Side-chain recognition between a nanobody and a Pseudomonas antirestriction protein

The starting design was a nanobody modelled with all three CDR loops against a largely helical site on an antirestriction protein from Pseudomonas. All structures and effects on binding described here were computed, and none was measured.

Target sequence: MSCVFRSFGRYSVTIEQYAQNVMRESCAAYSGGLWDYYELSNAGFYMVPTGADTYQVSRSNYFEGELSAEAVGIMVTLAAIMTAWGRYEIDLMGLRYESLIDYAREHAEWPLIRAALD

Starting nanobody: QVQLVESGGGLVQPGGSLRLSCAASGFTFRFSVMNWYRQVPGQGLEWVTSIGIFGRTNYADSVKGRFTVSRDNPKSTVSLQMNSLKPEDTGVYYCMAQPKIRPDDEHWGQGTQVTVSS

Folding the sequences together gives this model.
Amino acid sequence: MSCVFRSFGRYSVTIEQYAQNVMRESCAAYSGGLWDYYELSNAGFYMVPTGADTYQVSRSNYFEGELSAEAVGIMVTLAAIMTAWGRYEIDLMGLRYESLIDYAREHAEWPLIRAALD
Amino acid sequence: QVQLVESGGGLVQPGGSLRLSCAASGFTFRFSVMNWYRQVPGQGLEWVTSIGIFGRTNYADSVKGRFTVSRDNPKSTVSLQMNSLKPEDTGVYYCMAQPKIRPDDEHWGQGTQVTVSS
């Protein structure tokens, strides 16, 4: 049973698709590939692209910056959860959002992650 | 049903202060960029300030240092503290929301009158 299924159940494919779409929209150099999945002790989840160590990110809010693979993974996973939460309005999405945001606030690249999402 | 309700407007002398409030309902307030606009008599709408989903603020040059925008996500409210008011600040002040999830869905309040006059 996949890590993403444990976190999102029947919404697993949706979360993966949303995160990959945000990645395609945000990073011109991204061309697909494998992702690593992470479960957090606080029940959070995020996924990280494996194709490079860092990515140049450009967002529709005019953010431009270079993020590590982990930071961009956190960013796109948060964006995916936000989109799913607005679409489906279920408590699970809120729980996963809050767990991941708590982790992200402690990340060294939080100022960049926050700016990319804002 | 989406609602944005402004309050706190009134008549004040030059150099005085007012605090505007905007109460929101019927949409995902915490994932919306919140804005204040004003309509000065005989002119079009003027952007005054914005506050992002993570609290980043931006101000028009004409109000920098005098106005402070803030948000309270649990109460779904955005506030505008207006200090050192000038006659040029007279107008109808509107609260406007831009959801990140459906960014083309701008929501507007009905406005509150601010009059700065001796």

Residues are numbered sequentially along each chain, not by an antibody scheme. In CDR1, F31 rested on the target's M82, W85 and Y97, while R30 lay against target W85 and formed a salt bridge with target E98. In CDR2, F54 nestled among the target's I101, W110, R114, L117 and C-terminal D118, and the backbone of I53 hydrogen-bonded to that aspartate. In CDR3, K100 bonded to the backbone of target D118, and the nanobody's own I101 covered target M82 and G86. Each candidate carried mutations made in the best nanobody so far, called the reference, and was compared with it.

The first candidate, F31M/G52N, replaced the ring lying on target M82, W85 and Y97, along with a glycine that grazed target D118. It ranked lower than the starting design. No reliable binding arrangement emerged, so contacts could not explain the result, although a flexible methionine may be a poor substitute for a flat ring on an aromatic patch.

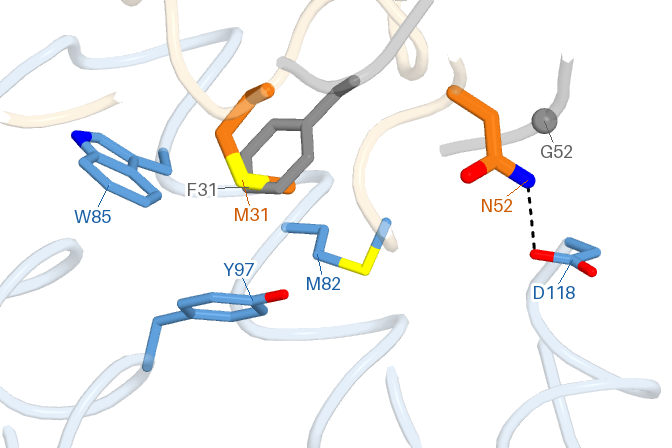
F31M/G52N is shown with target M82, W85, Y97 and D118, with old side chains in gray, new ones in orange and target residues in blue. The close-ups each come from a single predicted structure, whose polar contacts are dashed; the text counts only contacts that most of the models share.

F54Y/I101L altered the phenylalanine beside target W110 and L117 and the isoleucine over target M82 and G86. Computed binding went down, and the model again could not place the nanobody with confidence. Either the added hydroxyl or the shifted branch of the aliphatic side chain could have been responsible.

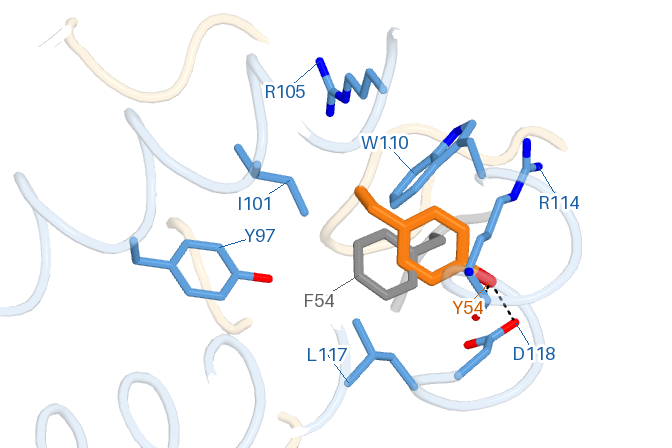
F54Y is shown among target Y97, I101, R105, W110, R114, L117 and D118.

R56G/I101L removed a CDR2 arginine that only brushed target D118 and again changed the isoleucine on target M82 and G86. This candidate ranked far higher and became the reference. L101 kept those contacts and reached target W85, which R30 left. The backbones of G56 and F54 now hydrogen-bonded to target D118, and K100 gained a bond to the backbone of target L117. Glycine may have let CDR2 close around the target's acidic end, though the two mutations were not separated. Since leucine was acceptable here, tyrosine became the likelier cause of the preceding decline.

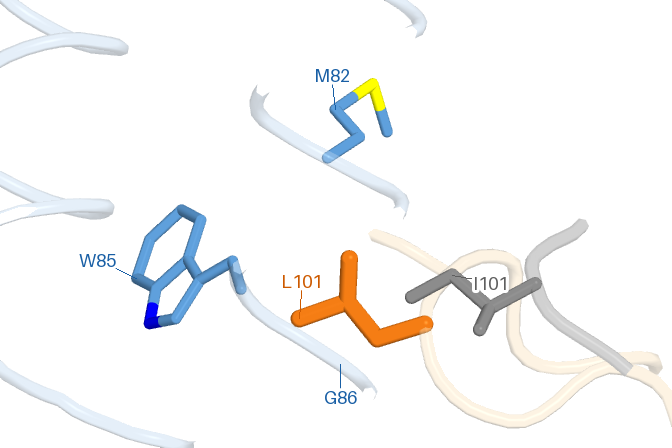
I101L is shown against target M82, W85 and G86.

In R30K/I53T, the residues exchanged were the arginine paired with target E98 and the isoleucine whose backbone bonded to target D118. The pair lowered computed binding. T53 preserved the backbone bond, but K30 found no lasting partner. The cost may have come from the missing salt bridge or from the smaller, more polar side chain at 53.

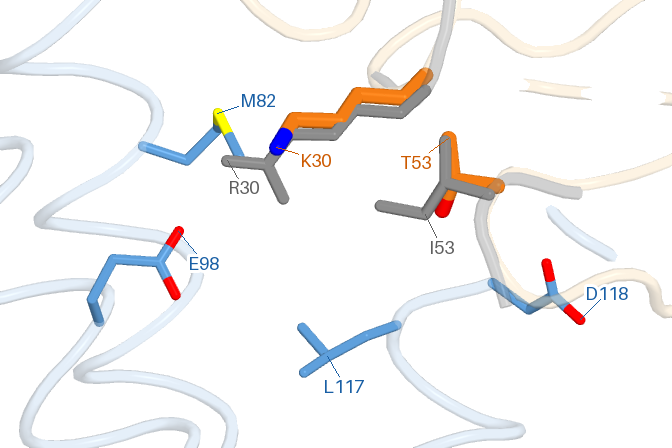
I53T and R30K are shown with target M82, E98, L117 and D118.

G52S/R102Q changed the glycine at the edge of target D118 and a CDR3 arginine that, in the reference, formed a salt bridge with target E89. The candidate ranked lower. S52 made a hydrogen bond to target D118 and R30 returned to target W85, but G56 lost its backbone bond and neutral Q102 held no steady contact. The serine's new bond apparently did not repay the interactions given up.

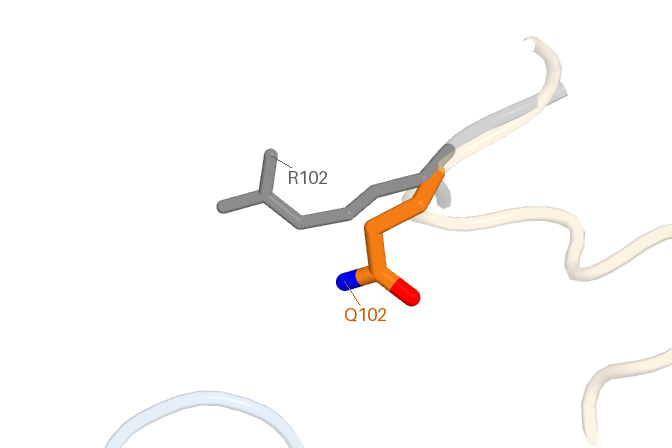
R102Q is shown with the old binder laid onto the new pose, with no target residue near enough to be drawn.

R30K/R102K/E106K put lysine in place of the arginines paired with target E98 and E89, and of a CDR3 glutamate with no stable target contact. Computed binding went up, and all three mutations were carried forward. Both salt bridges survived, K102 also lay against target E89, and K106 stayed clear of the target. Removing a negative charge may have helped the approach to an acidic partner, but no single mutation could be credited. Lysine at 30 was evidently able to reach target E98 in this setting.

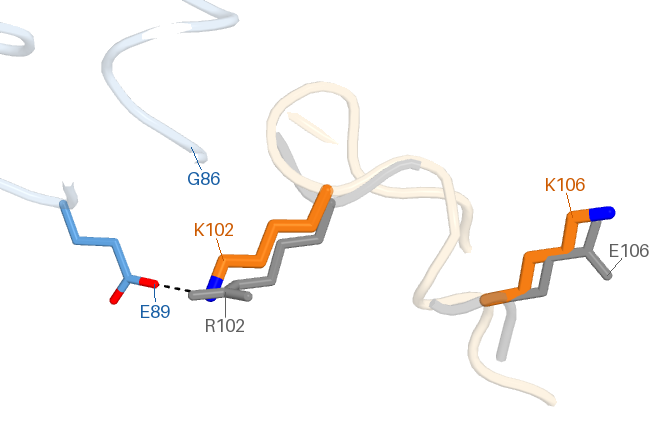
R102K and E106K are shown with target G86 and E89.

Next came G52K/K102R, at the glycine skirting target D118 and the lysine paired with target E89. It ranked far below the reference. K52 pressed against target D118 without forming a salt bridge, and R102 made no persistent contact. K100 also slipped off target M82, and L101 off target W85. A long side chain where glycine had been may have nudged the nanobody out of position, loosening CDR3.

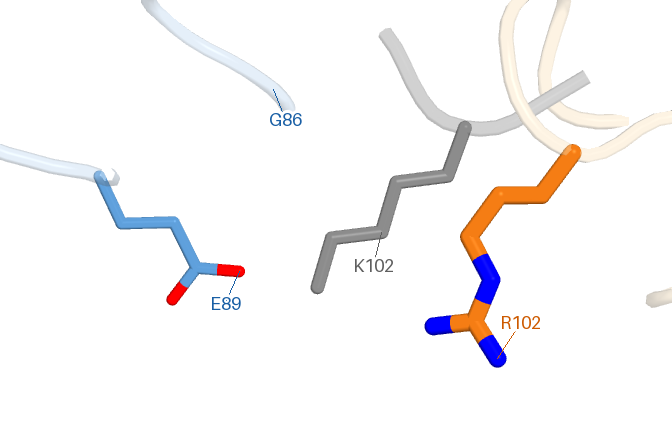
K102R is shown beside target G86 and E89.

G55R/L101Q replaced another glycine on the fringe of target D118, together with the leucine then resting on target M82 and W85. The candidate ranked higher and became the new reference. R55 remained only marginally in touch with the aspartate, while Q101 lay on target M82 and G86. F31 regained contact with target M82, and K102 kept its salt bridge with less packing on target E89. Position 101 thus accepted a polar residue, perhaps because glutamine's methylene groups can still cover a nonpolar surface. Added positive charge near the target's C-terminus may also have helped, but the contacts did not settle the cause.

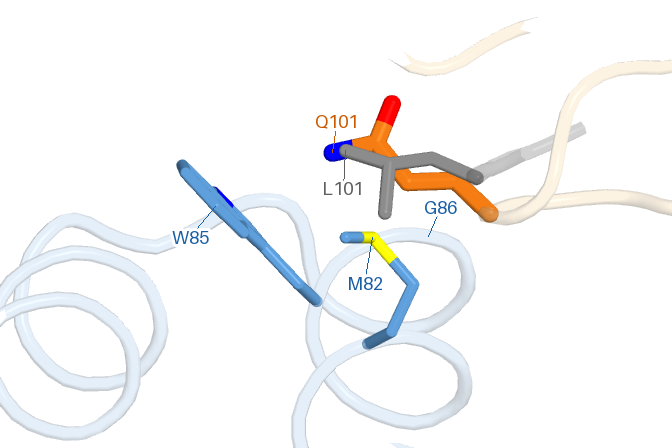
L101Q is shown with target M82, W85 and G86.

N58T/Q101F changed a CDR2 asparagine lightly touching target N61 and the glutamine on target M82 and G86. Computed binding fell sharply. T58 had no steady partner, and F101 touched only target G86, although F54 picked up target I101. A rigid ring may fit this stretch of helix less well than an aliphatic or flexible chain, but the threonine could equally have contributed.

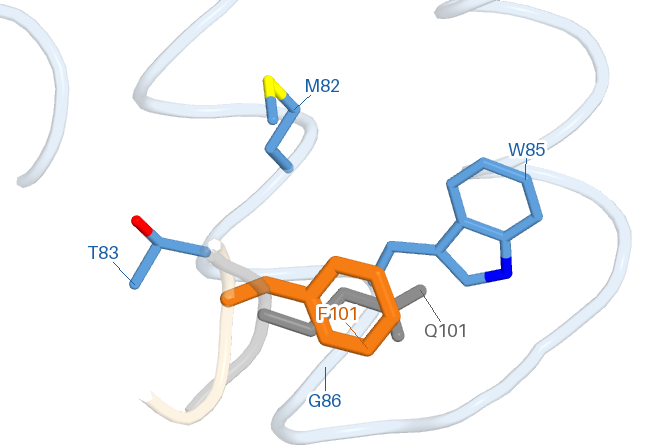
Q101F is shown against target M82, T83, W85 and G86.

I53K/N58T combined the same substitution near target N61 with a change to the isoleucine whose backbone held target D118. This candidate ranked much lower and gave no dependable model of the complex. Both candidates bearing T58 had now dropped steeply, as might happen if that residue disturbed CDR2, so the lysine could not be blamed alone.

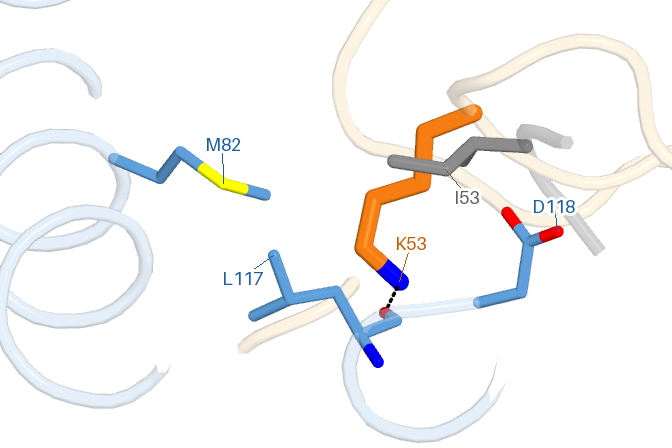
I53K is shown with target M82, L117 and D118.

F31N/G56T exchanged the ring on target M82, W85 and Y97 and the glycine whose backbone bonded to target D118. Computed binding went down. T56 kept that bond and added packing and a side-chain hydrogen bond, and the R55 backbone also engaged the aspartate. K30 recovered a salt bridge to target E98 that had lapsed in the reference, and F54 touched target I101. N31, however, retained only target M82. Losing the aromatic contacts probably outweighed all these additions.

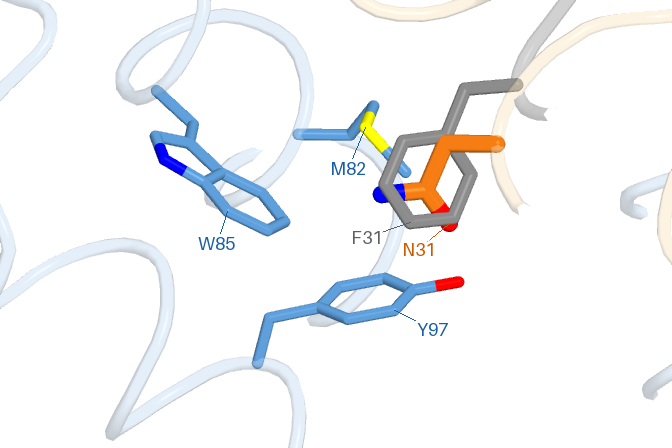
F31N is shown with target M82, W85 and Y97.

With N58D/K102R, the mutations fell on the asparagine near target N61 and the lysine that lay on target G86 and paired with target E89. The result ranked far lower. R102 kept the salt bridge and bonded to the backbone of target G86, while D58 made no lasting contact. F31 lost target M82 as F54 gained target I101. A new negative charge facing an acidic target was a plausible liability, though the arginine was not cleared.

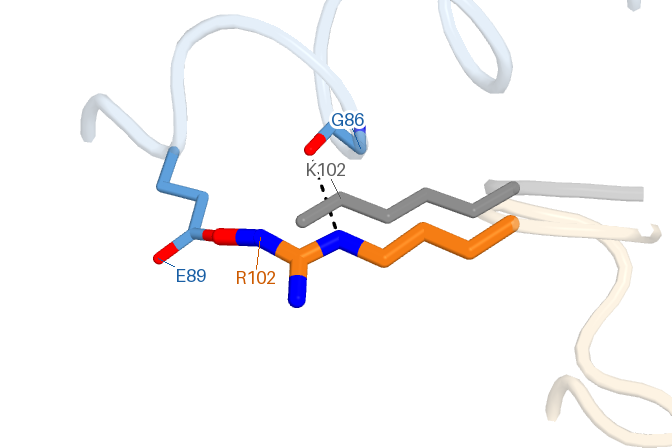
K102R is shown next to target G86 and E89.

F31G/F54K/R55N replaced the ring on target M82, W85 and Y97, the ring on target W110, R114, L117 and D118, and the arginine just reaching target D118. Computed binding dropped steeply, and no trustworthy placement was found. Removing both phenylalanines probably stripped away much of the nonpolar surface that the complex buried.

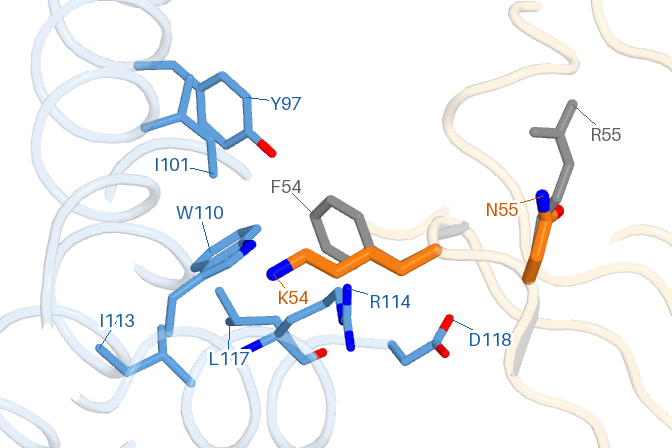
F54K and R55N are shown with the variant laid onto the earlier design's pose, near target Y97, I101, W110, I113, R114, L117 and D118.

F31V/K100L altered the same CDR1 ring and the lysine that lay along target M82 while bonding to the backbone of target L117 and D118. It too ranked far lower, with the position of the nanobody left uncertain. Valine offers less surface than phenylalanine, and a leucine side chain cannot donate hydrogen bonds, so either change could have undermined the interface.

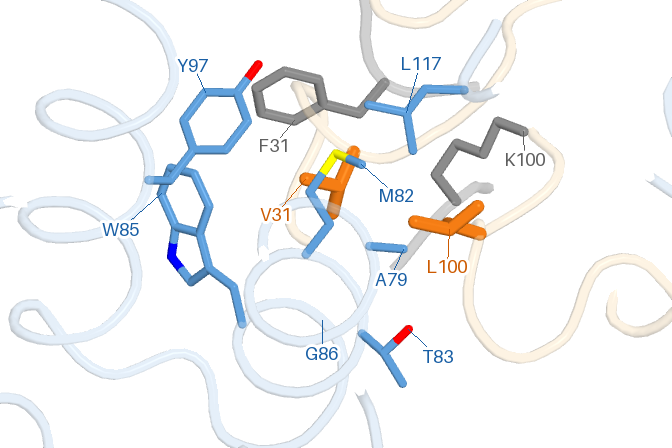
F31V/K100L is shown with target A79, M82, T83, W85, G86, Y97 and L117.

F31W/F54W enlarged the rings beside target W85 and target W110, respectively. The candidate ranked below the reference. Both tryptophans retained the earlier contacts, and W54 added target I101, so the contacts did not account for the decline. One or both indoles may have been too bulky for a close fit.

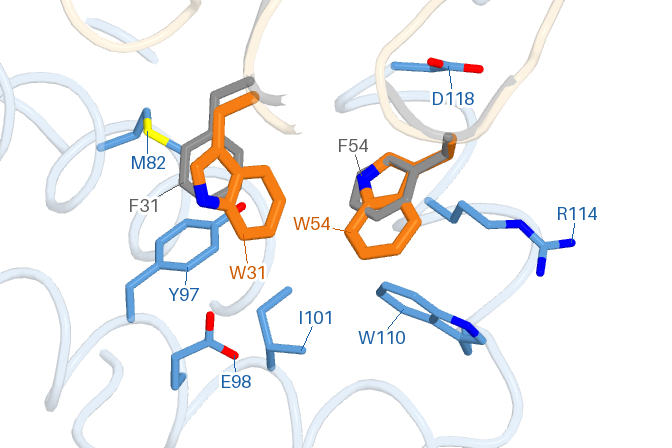
F54W and F31W are shown with target M82, Y97, E98, I101, W110, R114 and D118.

Q101I/K102R restored the starting residues in place of the glutamine on target M82 and G86 and the lysine paired with target E89. Computed binding went down by a wide margin. The nanobody's I101 touched target M82, T83 and G86, but R102 merely grazed target R87, with no salt bridge, and K100 left target M82. New contacts from K30 to target W85 and E98, and from I53 to target M82, evidently did not compensate. The pairing of glutamine and lysine appeared to seat CDR3 better.

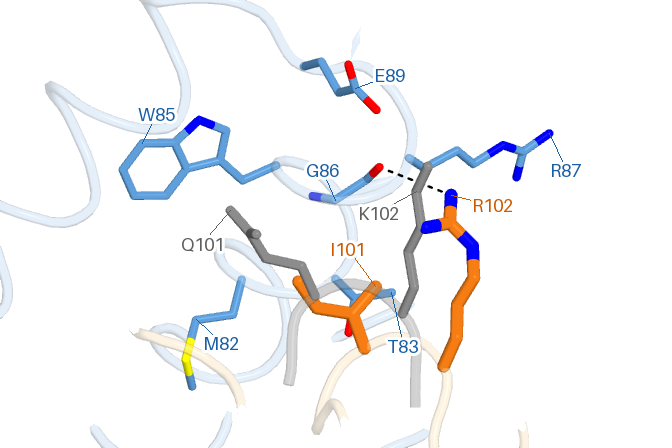
Q101I/K102R is shown with target M82, T83, W85, G86, R87 and E89.

The best design overall was therefore the reference established by G55R/L101Q. It carried R30K/G55R/R56G/I101Q/R102K/E106K relative to the start, ranked far higher than that design, and had a confidently predicted interface.

Final nanobody: QVQLVESGGGLVQPGGSLRLSCAASGFTFKFSVMNWYRQVPGQGLEWVTSIGIFRGTNYADSVKGRFTVSRDNPKSTVSLQMNSLKPEDTGVYYCMAQPKQKPDDKHWGQGTQVTVSS

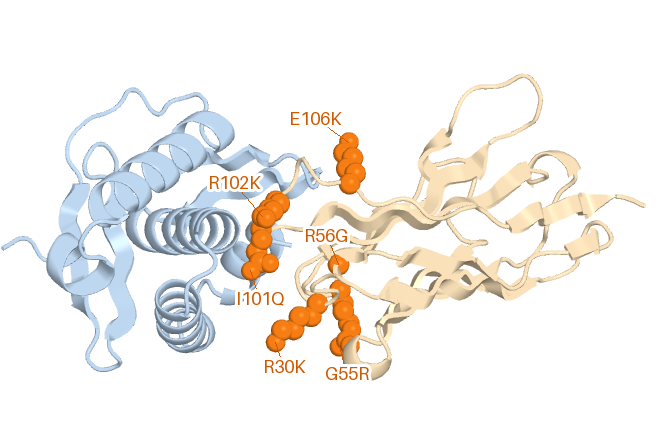
The whole final complex is shown with the target in pale blue, the binder in pale orange and the side chains that differ from the start as orange spheres.

For this target, the predictions favored two phenylalanines as anchors: nanobody F31 on target M82, W85 and Y97, and F54 among target W110, R114, L117 and D118. They favored holding the target's C-terminus through the backbones of I53, F54 and G56 and through K100, with glycine at 52 and 56. In CDR3 they preferred a flexible, non-aromatic residue at 101, glutamine in the best design, over target M82 and G86, followed by lysine at 102 to pair with target E89. Added positive charge at nanobody positions 55 and 106 accompanied gains, while the salt bridge to target E98 appeared dispensable.

The predictions argued against shrinking or enlarging either anchor, adding a side chain at 52, replacing I53, N58 or K100, and returning to arginine at 102. Because mutations always came in groups, these preferences remained inferences. Extra polar contacts with target D118 were not enough by themselves, and the favored design held that residue while keeping both rings and CDR3 in place.